# Substitutions in a minibinder against a SirB1 N-terminal domain-containing protein

An arginine stands out in this site on the SirB1 N-terminal domain-containing protein, set among proline-containing loops and a patch of leucine, isoleucine and valine. The binder was a helical miniprotein of 63 residues.

Target sequence: MRHPRLPPPYPPPPERSAELRRRFGEEARSERPDLSALCLLIGAEADGSLDEAGIDAAQVELDGLAGRLPFRPGGPRAWAEAVCGLLGERLGFHGTPADYQRLESSLLHEVLRRRRGLPILLSVVWLEAARRAGAPVYGVALPGHFVVGFGPERDQVLVDPFDGGRVLAGTDAELLVAGATGAPLEPSMLVPAEPLEVVQRILNNIRAWAAARPERSDVALRAVELSLLLPSHPARLRYERGQLLVQRGEFVAGAAELDAYAHLIEVVDEPAALRVRQQAETARAMLN

Starting binder: MKEEILKAIKDQDFSRLAKLLREAGAEDDEKALRIIANMIDRGGFKDFERNAEDLLEIIESRR

Predicted complex (target, then binder):
């Protein structure tokens, strides 16, 4: 059943949503979390039209992209150019500022279909295609931007999937960081990103998208609830969930979540815990 | 001791961490409080071991 007041995509029914969340949490806690699987589960939780056949088709598409890359093209530069040649030049994967306006830019199945997305989602396509082909590839979480690296630290080649996978020249990463932060590039910004770090950053982007759109608090709540299933999430997400539940009229559940957060923090910040408990009491009073 | 701290971090058992700091006389240690506050506000995907080691070092320096 469509919800005429909400723009698509529409979430799945509650029973499927519960199953998807169980799978998401289980995968996130595995020894080697599967990045594409987690991204597709985020997509299925946001888009009820993404069924199991669609999830399987997305995985097959990523395998197919990997299969189109040359076998052992050479060193890190050769890998970077081969992947850019396929994904950026031939297939047209890239992003534009307008893509930040669309929720679909954070959903991997839509990014594969549209060949447009946010930097981190396009980077997932690069990562998965190149990794499955045997490339020495990893994500690089720059402040305000996400890119892809090839090769070891001393022979690192960076590419920007948002710009079609073009290789970044020596100063390009410095310019990106300076543009986002006003500060110089630090070596710690160039280390490989972990799969769960990528997933959390995708969910943060969805939360930011929803924060600008008060009518889409459903998207915000979903992103927070998925983030809470990650093994290393900020405890403050329980406070955010509590606030969203109250905003959405779920006063009992919101008050309970606010009380749970207050209990978590009271041993390190009793004044903040008291203020949060007062918010919980206010929420409970809204029932009458 | 390190394993106890690490388990508390993974479980978000801040009460247990606070108790361990109190027992060592480190309940007011600014670095320890920053580590806990940072875990509350930002999490720590690959920082579990580092946070546990830093908290252990603080606890052992005060005993």

All structures and binding effects here were computed, not measured, and reflect how a structure prediction model judged each interface.

## 1. S15->I

Predicted binding was much weaker than for the starting design, which remained the running best. S15, in binder helix 2, had only grazed target V267, and with isoleucine the binder could not be placed reliably. So slight a contact did not explain the loss.

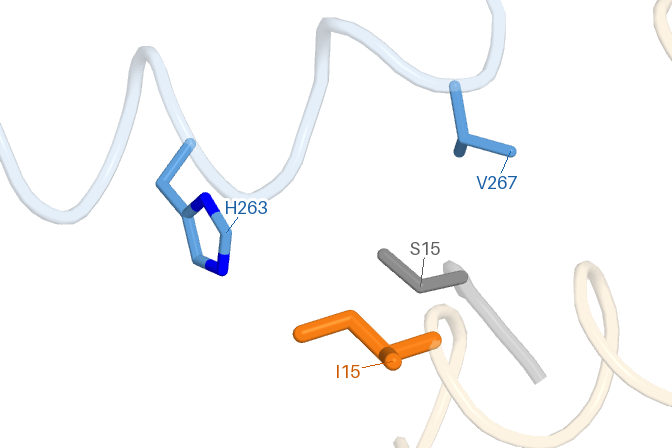
S15->I near target H263 and V267, with the old side chain gray, the new one orange and target residues blue. Here and below, any dashes link polar atoms that lie close in one sampled model; a bond that most other predictions lack is treated as absent in the text.

## 2. F48->D

This substitution gave stronger predicted binding and was kept. F48, in binder helix 4, had rested against target S232, whereas aspartate made no lasting contact. Elsewhere, binder F14 gained packing on target V268. A large aromatic ring may have been a poor match for this polar spot.

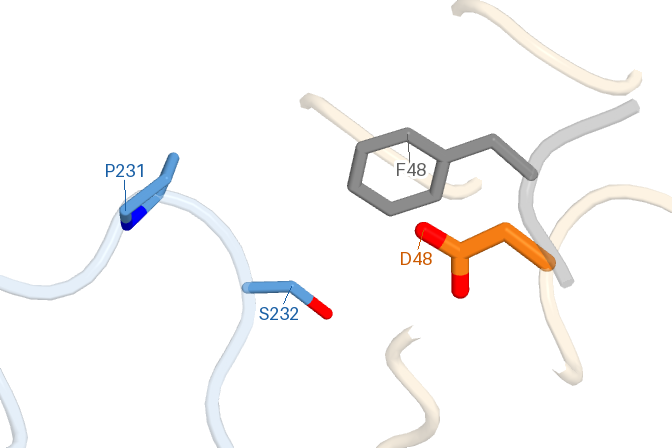
F48->D beside target P231 and S232.

## 3. F14->V + G43->F

The pair made predicted binding much weaker and was dropped. F14, in binder helix 2, had covered target A235, L264 and V268, while loop residue G43 had brushed target H233 and P234. No dependable pose emerged. Lost hydrophobic coverage, a crowded loop or both could have been responsible.

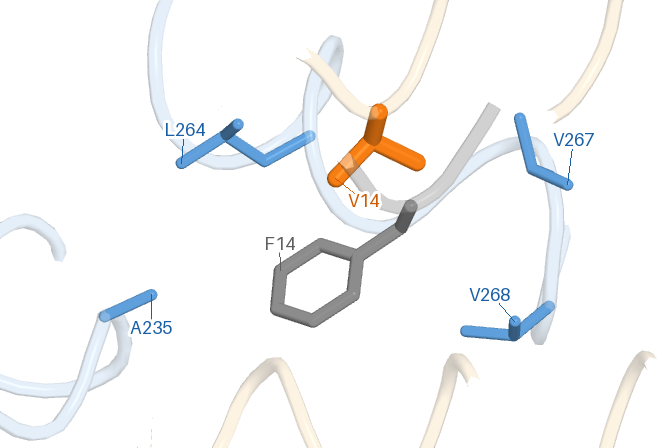
F14->V with target A235, L264, V267 and V268.

## 4. A37->K

Predicted binding came out weaker, so the running best stood. A37, in binder helix 3, had no consistent target contact. Lysine reached target V268, but the pose shifted: binder Q12 and F14 lost their packing on target A235, and F14 also left V268. The new contact apparently did not repay those losses.

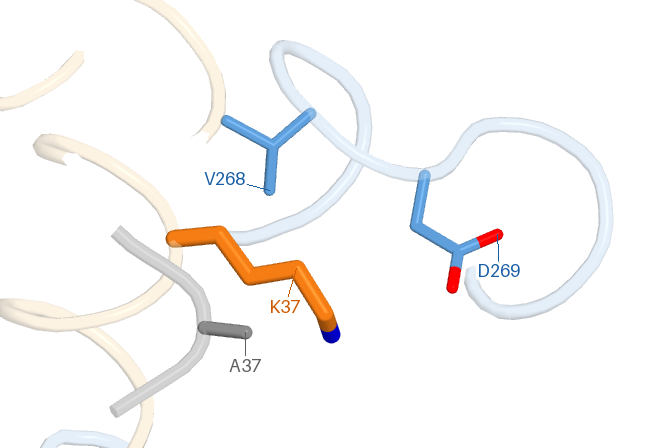
A37->K near target V268 and D269.

## 5. G43->W

Tryptophan left predicted binding much weaker and was rejected. The binder's glycine had lightly touched target H233 and P234, and the variant had no trustworthy pose. The loop probably needed glycine's small size or its unusual backbone freedom.

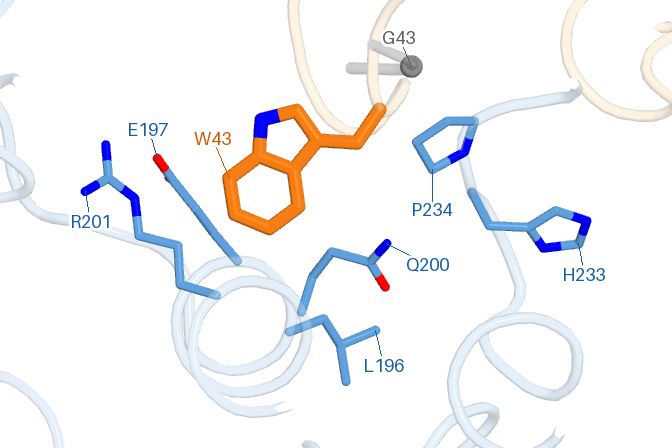
G43->W with target residues including Q200, H233 and P234.

## 6. A18->K + A37->K

With both lysines, predicted binding was stronger, and this became the running best. A18, in binder helix 2, had packed against target V267; K18 hydrogen-bonded to that residue's backbone. K37 only skimmed target D269. Binder F45 gained packing on target L230, while F14 lost target V268.

Since A37->K alone had hurt, K18 likely drove the gain, by itself or together with K37. Lysine's long side chain can deliver a hydrogen-bond donor to a backbone carbonyl, which alanine's methyl cannot.

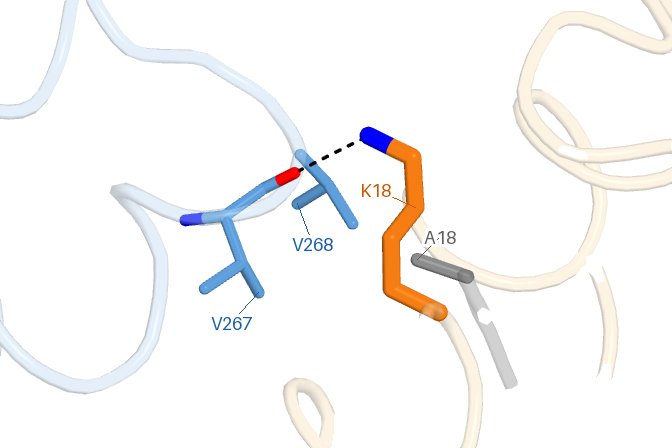
A18->K beside target V267 and V268.

## 7. Q12->M + K18->F

Much weaker predicted binding ruled this pair out. Binder loop residue Q12 had hydrogen-bonded to the target backbone at H233 and leaned on A235, while K18 had bonded to the backbone at V267. Neither new side chain can donate such a bond, which may explain why no convincing pose formed, though their effects were not separated.

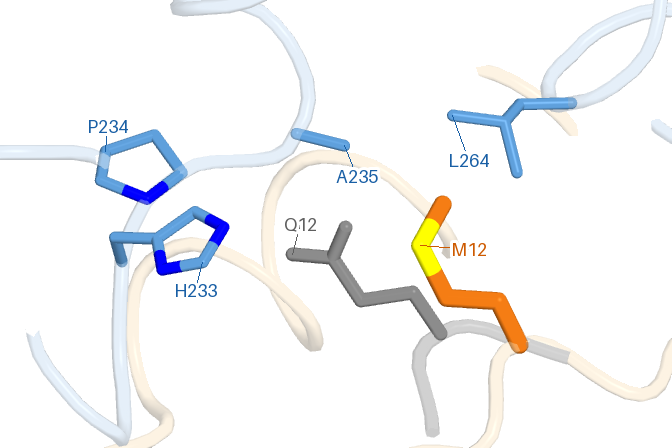
Q12->M, with the variant laid onto the earlier design's pose, near target H233, P234, A235 and L264.

## 8. D41->L + G43->Y

Predicted binding was far weaker, and neither substitution was kept. D41, in binder helix 3, had grazed target P234 and R236, and the G43 backbone by now hydrogen-bonded to target Q200. The variant's placement was uncertain. Given round 5, tyrosine alone might have caused this, leaving the effect of leucine unknown.

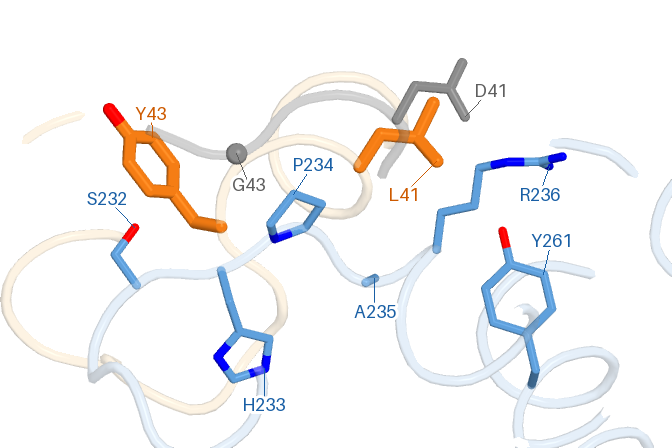
D41->L + G43->Y with target S232 through R236 and Y261.

## 9. I40->A + G43->L

This variant was also discarded, with much weaker predicted binding. I40, in binder helix 3, had made backbone-to-backbone hydrogen bonds with target A235 and R236 and nestled against A235, Y261 and I265. No reliable pose remained. Alanine could have left a hydrophobic gap, and leucine could have disturbed the loop's bond to target Q200.

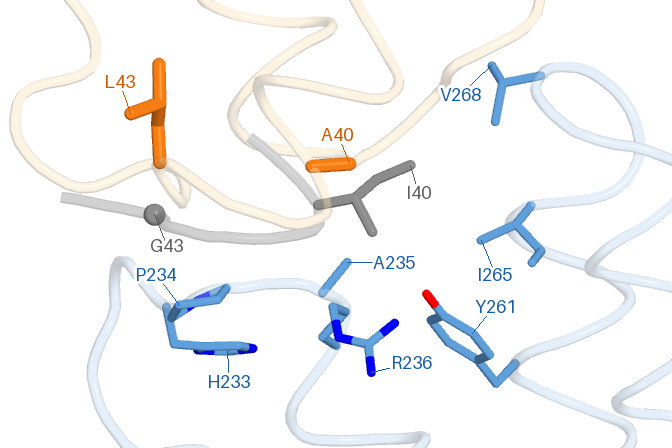
I40->A + G43->L with target H233 through R236, Y261, I265 and V268.

## 10. S15->N

Asparagine made predicted binding much weaker, so serine stayed. Once more, a faint contact with target V267 gave way to an unresolved pose. With both a polar and a nonpolar replacement failing, size may have mattered, but the contacts did not show why.

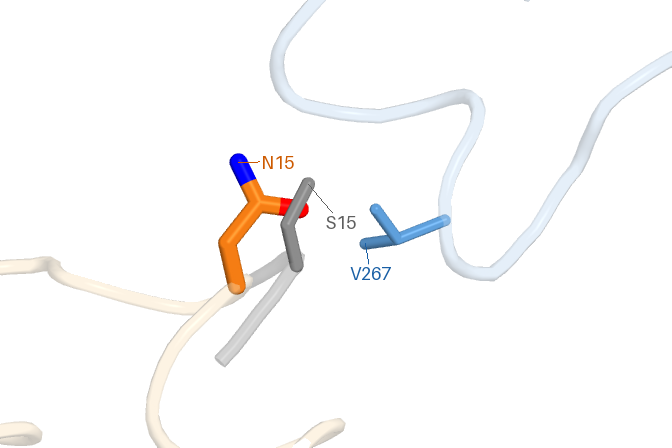
S15->N next to target V267.

## 11. I40->D

Predicted binding became much weaker, and isoleucine was retained. The variant could not be positioned with confidence. Aspartate presumably suited the surface of target A235, Y261 and I265 poorly, since burying a charge there would cost hydration and sacrifice hydrophobic packing.

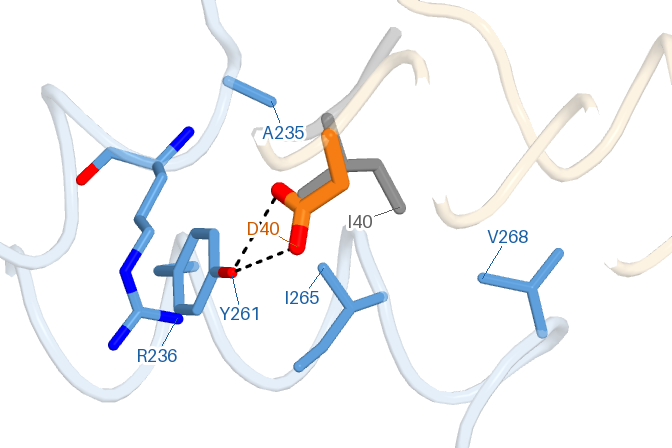
I40->D among target A235, R236, Y261, I265 and V268.

## 12. I40->Q + K46->R

The result was much weaker predicted binding, leaving the running best unchanged. The binder took a different pose, in which Q40 merely brushed target V267. K46, in binder helix 4, had hydrogen-bonded to the backbone of target P192, but arginine found no stable partner. Losing I40 was a plausible cause given round 11, although R46 may have contributed.

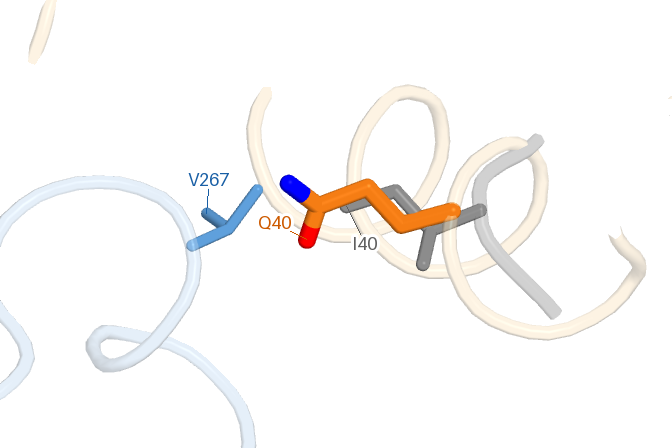
I40->Q near target V267, with the old binder laid onto the new pose.

## 13. F45->P

Proline gave stronger predicted binding and was carried forward. F45, at the start of binder helix 4, had spread over target L196, E197, Q200, L230 and S232; P45 touched only L196.

Binder M39 gained a backbone-to-backbone hydrogen bond with target A235, and F14 regained target V268. I40 traded packing on target Y261 for R236, and G44 lost its backbone bond to target S232. Proline often suits a helix's first turn, and may have helped the neighboring segment settle against the target.

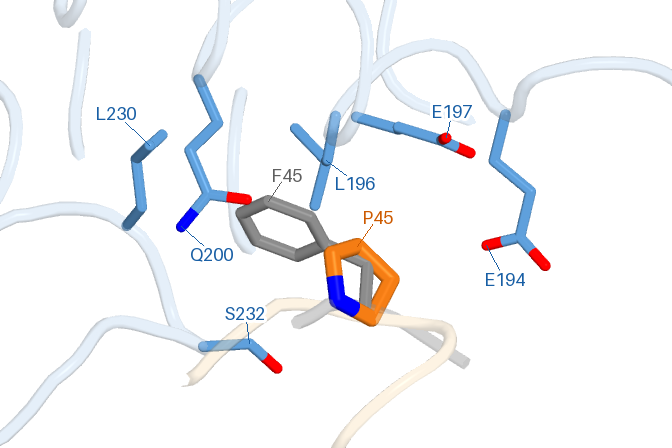
F45->P with target E194, L196, E197, Q200, L230 and S232.

## 14. I36->L

Predicted binding was essentially unchanged, and the substitution was not adopted. I36, in binder helix 3, had just reached target V268. Leucine packed against it more fully, with no evident benefit.

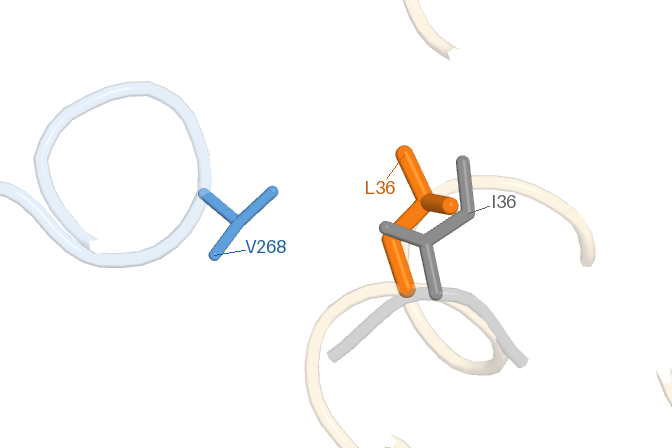
I36->L beside target V268.

## 15. I36->R + G44->R

The arginines produced weaker predicted binding and were set aside. R36 packed against target V268, while R44, in the binder loop, only grazed target Q200 and S232, much as glycine had. Binder G43 gained a backbone bond to target H233, and P45 gained packing on target S232.

However, K18 lost its bond to target V267, and two salt bridges of the running best disappeared: binder K37 to target D269, and binder D41 to target R236. These losses probably outweighed the gains, though neither arginine was tested alone.

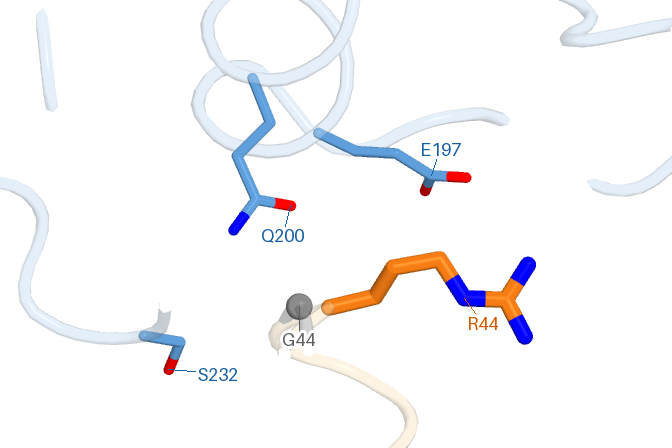
G44->R near target E197, Q200 and S232.

## The best design and what the target wants

The round 13 design was best overall, carrying A18->K + A37->K + F45->P + F48->D. Its interface was confidently modelled, and predicted binding was much stronger than at the start.

Final binder: MKEEILKAIKDQDFSRLKKLLREAGAEDDEKALRIIKNMIDRGGPKDDERNAEDLLEIIESRR

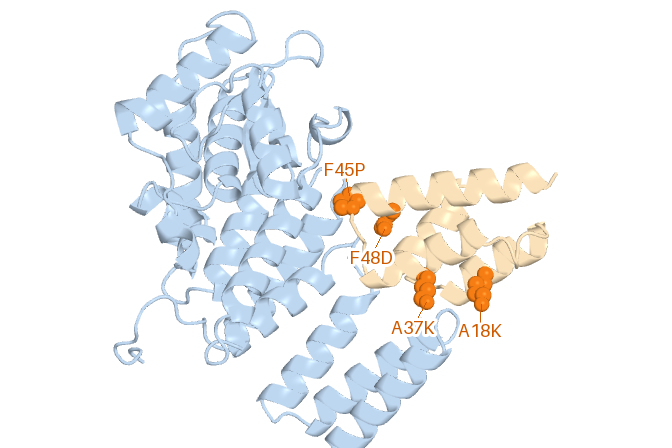
The whole final complex, with the target pale blue, the binder pale orange and side chains that differ from the start as orange spheres.

The predictions favored a hydrophobic center: isoleucine at binder position 40 against target R236, I265 and V268, and probably phenylalanine at 14 against A235, L264 and V268. The backbone of binder M39 and I40 paired with the target's at A235 and R236.

Around that center, the favored design used polar side chains. Binder Q12, K18 and K46 hydrogen-bonded to the target backbone, and D48 to target S232. Binder K37, D41 and K46 formed salt bridges with target D269, R236 and E197, respectively, although K37 was favored only alongside K18.

The predictions also preferred serine at binder position 15, glycine at 43 and proline at 45. They argued against larger residues at 15 or 43, a charge at 40, arginines at both 36 and 44, and removing the hydrogen-bond donors at 12 and 18 together.